# Side chains at the interface of a DUF2007 minibinder

The target was a DUF2007 domain-containing protein from Bacteroidota: MNADLVHVYSAGKTYLAELIRQMLADHEIPSFIVNKQDSVYMFGDIELFVHRDHVIRAKKLIREFEEH

The starting design was a 93-residue minibinder: MSAREKAEEFLREVRRKYPGLSEEEWRLAEEFAELIGRENPSSEELEEFLLRVVDRVSADLLYDFIYSAVKNYGKELGLRLAEAVERRRRAAQ

The site centred on a target helix that presented hydrophobic surface at Tyr15, Leu19 and Met23, bordered by the polar residues Glu18, Arg21, Gln22 and Asp26. Binder helix 4 lay against this face, while helix 5 covered target Tyr15 and reached the target's C terminus, around Phe65 and His68.

All structures and binding effects here were predicted by computation, not measured. Each variant carried one mutation and was compared with the parent sequence, meaning the best design up to that point.

## Helix 4 and its surroundings

For Y63F, the prediction was a neutral change. Binder Tyr63, on helix 4, rested against target Tyr15, Glu18, Leu19 and Gln22. Phenylalanine kept all of these but Gln22, and binder Leu79 also lost touch with target Tyr15. The two side chains differ only by a hydroxyl, so that group appeared dispensable. The parent sequence kept its tyrosine.

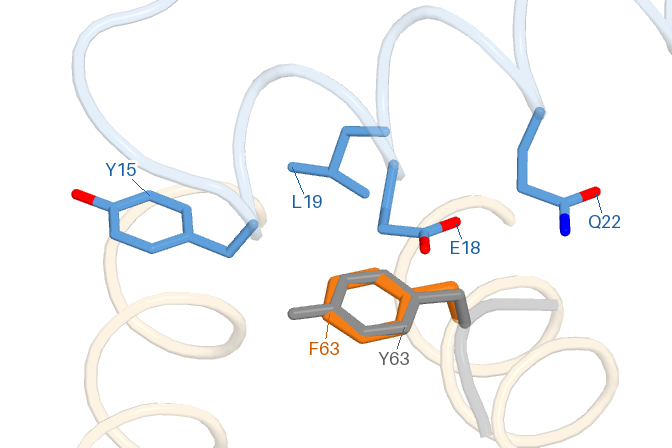
Y63F is shown with the old side chain in gray, the new one in orange, and target Tyr15, Glu18, Leu19 and Gln22 in blue. In every panel, a dashed line is a polar contact in that particular model; some don't hold up in repeat predictions, and the text doesn't count them.

Predicted affinity after Y67L was essentially unchanged. One turn further along helix 4, binder Tyr67 lay across target Gln22, Met23 and Asp26, and leucine reached the same residues. Elsewhere, binder Glu13 came near the like charge of target Asp26. A sizeable aliphatic side chain seemed able to replace the ring, but the mutation was not carried forward.

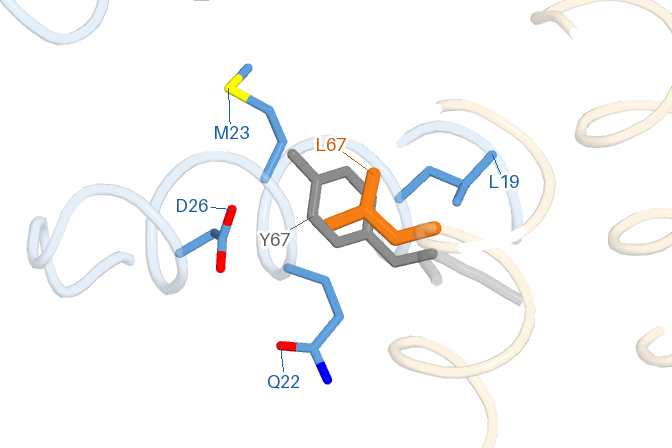
Y67L is shown with target Leu19, Gln22, Met23 and Asp26.

With K71N installed, the design was predicted to be an inferior binder. Binder Lys71, on helix 4, had formed a salt bridge with target Asp26. The variant could not be placed reliably on the target, so its contacts were unknown. Asparagine is shorter than lysine and uncharged, which made loss of the ion pair a likely cause. Lys71 stayed.

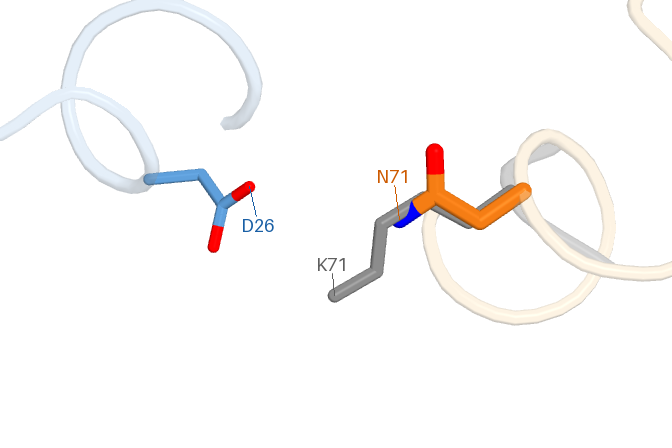
K71N is shown beside target Asp26.

K17N left modelled binding level with that of the parent sequence. Binder Lys17, on helix 1, only grazed target Gln22, and asparagine made no lasting contact. Binder Glu13 again drew near target Asp26. There was apparently little to lose at this position, and the mutation was set aside.

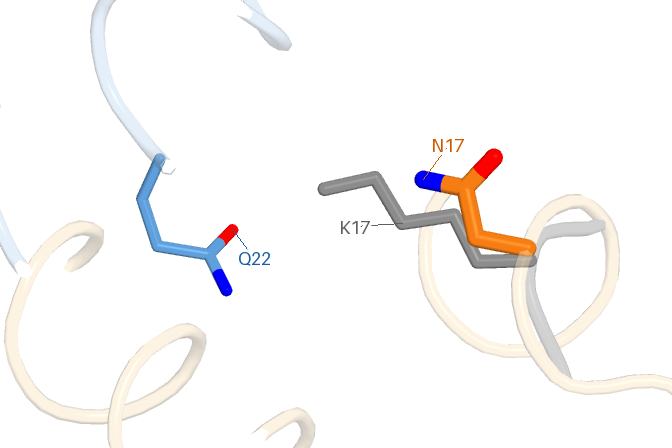
K17N is shown with target Gln22.

D64R amounted to a large predicted improvement. Binder Asp64, on helix 4, had scarcely reached target Gln22. Arginine hydrogen-bonded to both the side chain and the backbone of Gln22 and formed a salt bridge with target Asp26. Helix 1 also engaged: binder Arg16 paired with target Glu28, and binder Lys17 hydrogen-bonded to the backbone of target Ala25, although binder Glu13 sat close to Asp26.

Replacing a short, negative side chain with a long, positive hydrogen-bond donor plausibly suited this acidic end of the site. The benefit could have come from removing the aspartate, from the new contacts, or from both. The D64R variant became the parent sequence.

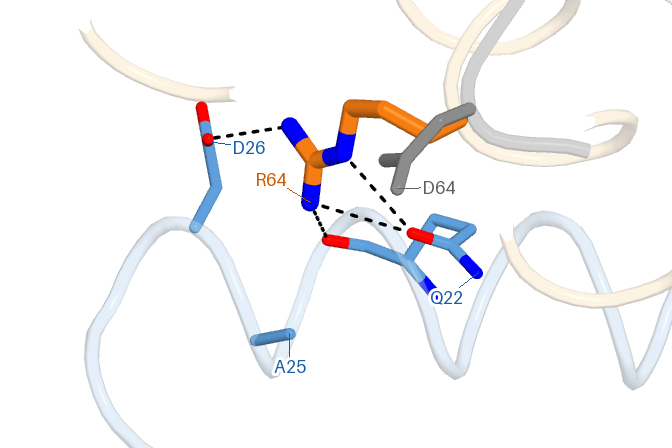
D64R is shown with target Gln22, Ala25 and Asp26.

## The packing faces of helices 5 and 4

After E83V, computed affinity stayed about the same. In the parent sequence, binder Glu83 on helix 5 both leaned against target Tyr15 and hydrogen-bonded to it. Valine preserved only the packing. The hydrogen bond therefore seemed to add little, as is common where water competes for polar groups. Glu83 was retained.

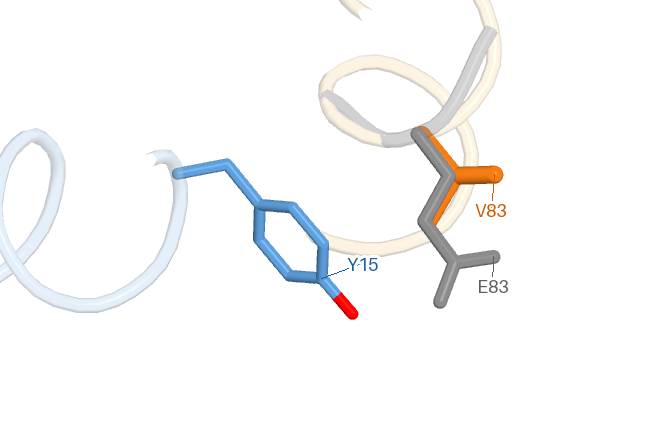
E83V is shown next to target Tyr15.

Carrying A82L, the design was expected to be a far poorer binder. Binder Ala82, on helix 5, had set its methyl group against target Tyr15, whereas the leucine variant gave no dependable bound structure. The likeliest reading was steric: a space that fitted alanine had no room for leucine, however suitable its hydrophobic character. Alanine was kept.

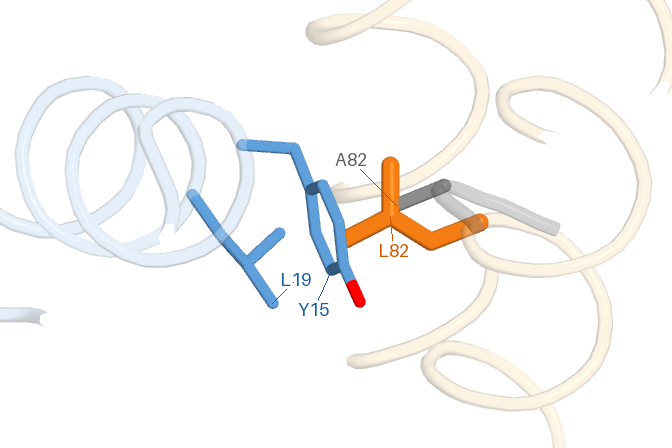
A82L is shown with target Tyr15 and Leu19.

K75Y held predicted binding flat relative to the parent sequence. Binder Lys75, on helix 5, hydrogen-bonded to the backbone of target Phe65, Glu66 and His68 while lying against Phe65 and His68. Tyrosine gave up the hydrogen bonds but still covered both residues. Either packing mattered most here, or the broad ring made up for the missing bonds. The parent sequence kept lysine.

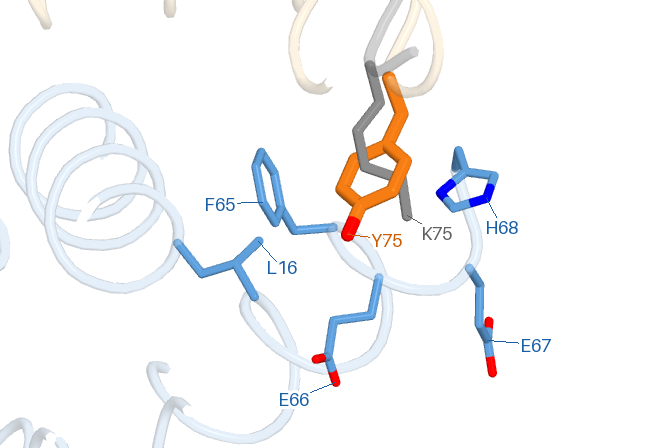
K75Y is shown with target Leu16, Phe65, Glu66, Glu67 and His68.

The computed result for Y67P was a severe setback. Binder Tyr67 had covered target Gln22, Met23 and Asp26, and with proline no trustworthy complex emerged. Proline lacks the backbone amide hydrogen that a helix needs and tends to kink it. Since leucine had been tolerated here, distortion of helix 4 probably compounded any lost packing. The mutation was rejected.

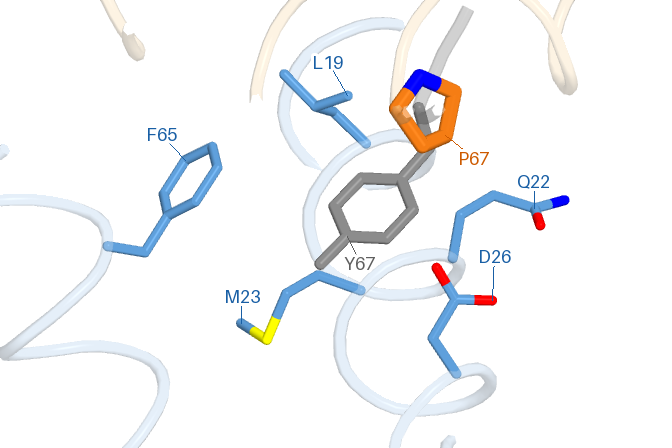
Y67P is shown with target Leu19, Gln22, Met23, Asp26 and Phe65.

## Either side of helix 4

Modelled affinity following Y18N was little changed. Binder Tyr18, in a loop, brushed target Gln22, while asparagine had no persistent partner on the target. Binder Arg64 also lost its salt bridge to target Asp26 and its bond to the Gln22 backbone. Those losses carried no evident cost, which cautioned against crediting the effect of D64R to these interactions alone. Tyr18 remained.

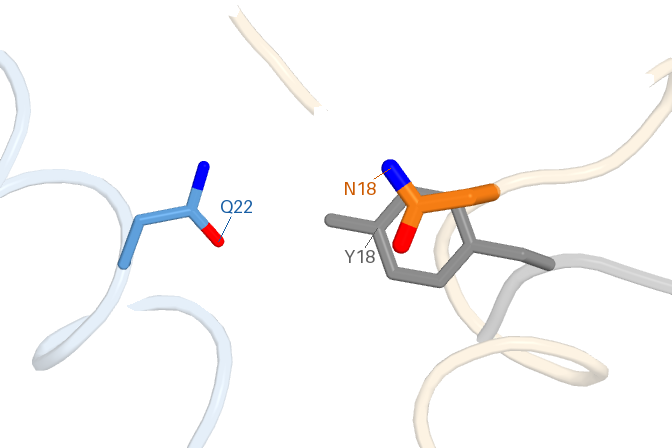
Y18N is shown with target Gln22.

With K75S in place, the prediction was for a much weaker binder. Serine made no sustained contact with the target, forfeiting both the backbone hydrogen bonds of binder Lys75 and its packing against target Phe65 and His68. Tyrosine had lost the same bonds without penalty, so the two variants together suggested a need for a side chain large enough to reach the target's C terminus. Lys75 was retained.

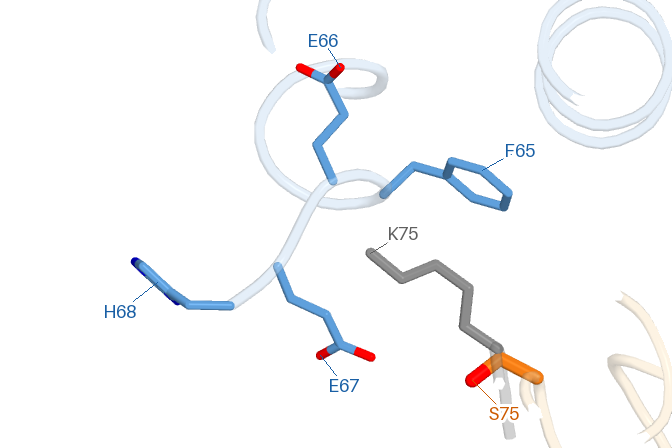
K75S is shown with target Phe65, Glu66, Glu67 and His68.

L79S brought predicted binding down from that of the parent sequence. Binder Leu79, on helix 5, sat against target Tyr15. Serine still touched that residue, but binder Glu86 no longer did. A small polar side chain presumably buried the aromatic ring less well than leucine, so the contact survived in a poorer form. The variant was dropped.

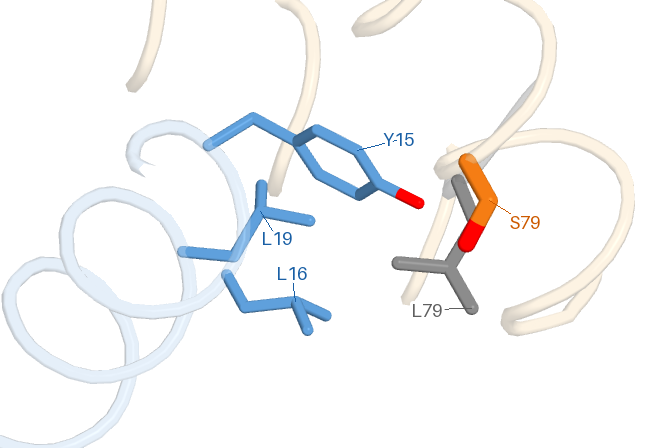
L79S is shown with target Tyr15, Leu16 and Leu19.

K17H came out as a neutral change in the prediction. Binder Lys17 had hydrogen-bonded to the backbone of target Ala25, and histidine rested against Ala25 instead. Binder Arg16 gained a salt bridge with target Asp26, while binder Asp60 approached the like charge of target Glu18 and binder Glu83 lost its bond to target Tyr15. These shifts may have cancelled, or each may have been minor. Histidine was not adopted.

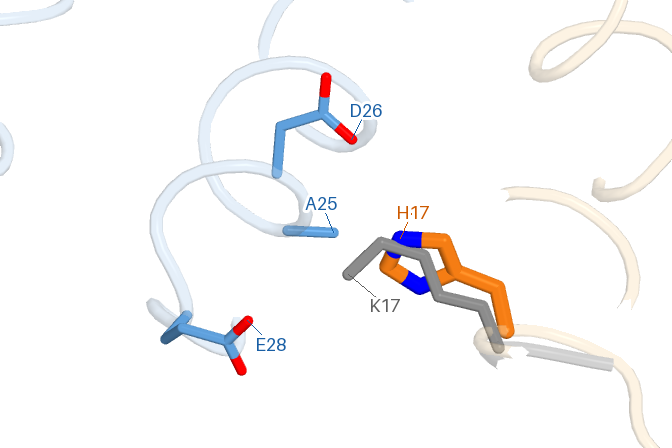
K17H is shown with target Ala25, Asp26 and Glu28.

## Along the target helix, from Tyr15 to Asp26

Predicted affinity after Y63Q was sharply reduced. The ring of binder Tyr63 had spanned target Tyr15, Glu18, Leu19 and Gln22, and the glutamine variant had no well-defined binding arrangement. Glutamine offers hydrogen bonding without a broad nonpolar face, whereas the tolerated phenylalanine offered the reverse. The comparison pointed to the ring as the useful part of Tyr63, which stayed in place.

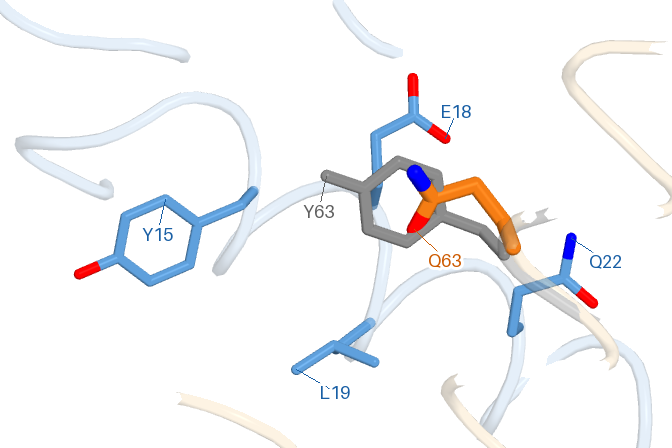
Y63Q is shown with target Tyr15, Glu18, Leu19 and Gln22.

Once Y67A was installed, the design was modelled as an inferior binder. Alanine kept contact with target Gln22 but fell short of Met23 and Asp26. Binder Tyr63 lost its packing against Gln22, and binder Arg64 its bond to that residue's backbone. Binder Lys17 traded its bond to target Ala25 for a salt bridge with Asp26, and binder Asp60 neared target Glu18. Set beside the leucine result, this suggested that position 67 needed enough bulk to reach Met23 and Asp26. Tyrosine was kept.

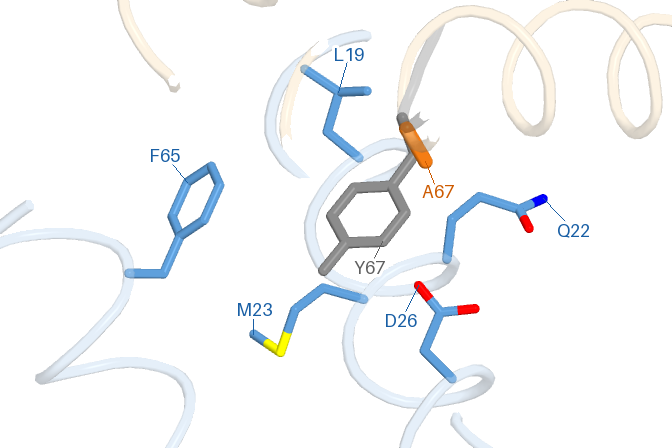
Y67A is shown with target Leu19, Gln22, Met23, Asp26 and Phe65.

E83M left computed binding on a par with the parent sequence. Like valine, methionine lay against target Tyr15 without the hydrogen bond made by binder Glu83. Charged, branched and flexible nonpolar side chains had all fared alike, implying a permissive position. The parent sequence was left as it was.

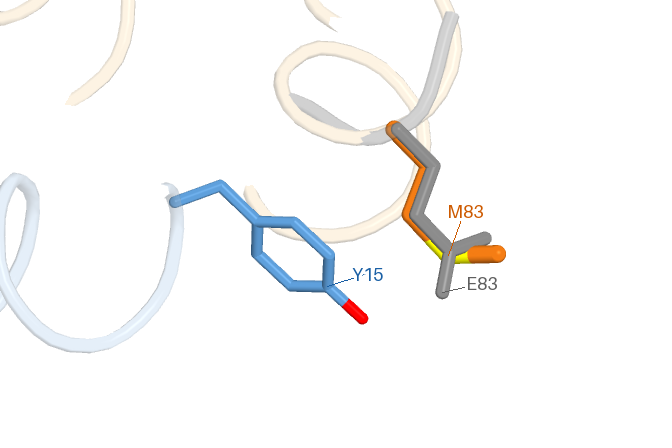
E83M is shown beside target Tyr15.

For A59N, the predicted outcome was an improvement. Binder Ala59, on helix 4, had made no stable contact with the target, whereas asparagine hydrogen-bonded to target Glu18. Its amide could donate to the carboxylate without adding negative charge next to binder Asp60. The gain probably came from engaging a polar group at the edge of the site while leaving the other contacts intact. This mutation was carried forward.

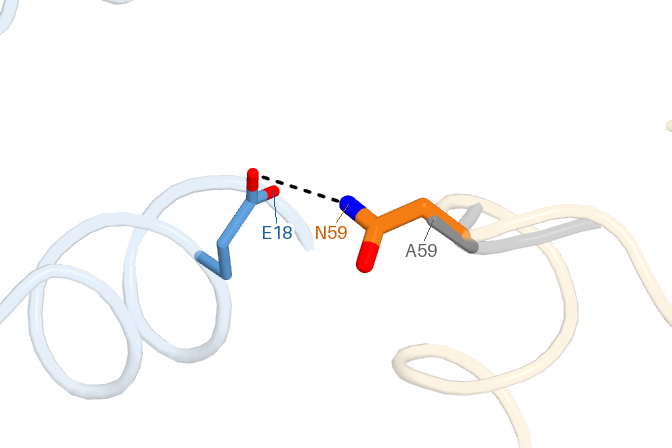
A59N is shown with target Glu18.

## The whole interface

The best design overall combined D64R and A59N. Its interface was modelled with confidence, and it was predicted to bind far better than the starting design.

Its sequence was: MSAREKAEEFLREVRRKYPGLSEEEWRLAEEFAELIGRENPSSEELEEFLLRVVDRVSNDLLYRFIYSAVKNYGKELGLRLAEAVERRRRAAQ

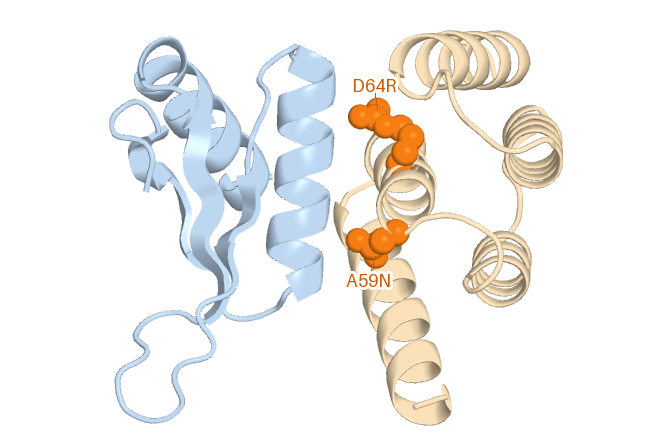
The final complex is shown with the target in pale blue, the binder in pale orange, and the side chains changed by A59N and D64R as orange spheres.

The predictions favored a closely fitted hydrophobic centre over target Tyr15, Leu19 and Met23. On the binder, this meant an aromatic ring at position 63, a bulky residue such as tyrosine or leucine at 67, a hydrophobic leucine at 79 and a small alanine at 82. Position 75 did best with a side chain that reached target Phe65 and His68, as lysine and tyrosine both did.

Around that centre, they favored partners for the target's acidic residues: arginine at binder position 64 and lysine at 71 facing target Asp26, and asparagine at 59 donating a hydrogen bond to target Glu18. Binder positions 17, 18 and 83 tolerated the substitutions tried. The choices predicted to weaken binding, and so best avoided, were aspartate at 64, proline within helix 4 at 67, added bulk at 82, small side chains at 67, 75 or 79, and a neutral amide in place of the ring at 63 or the positive charge at 71.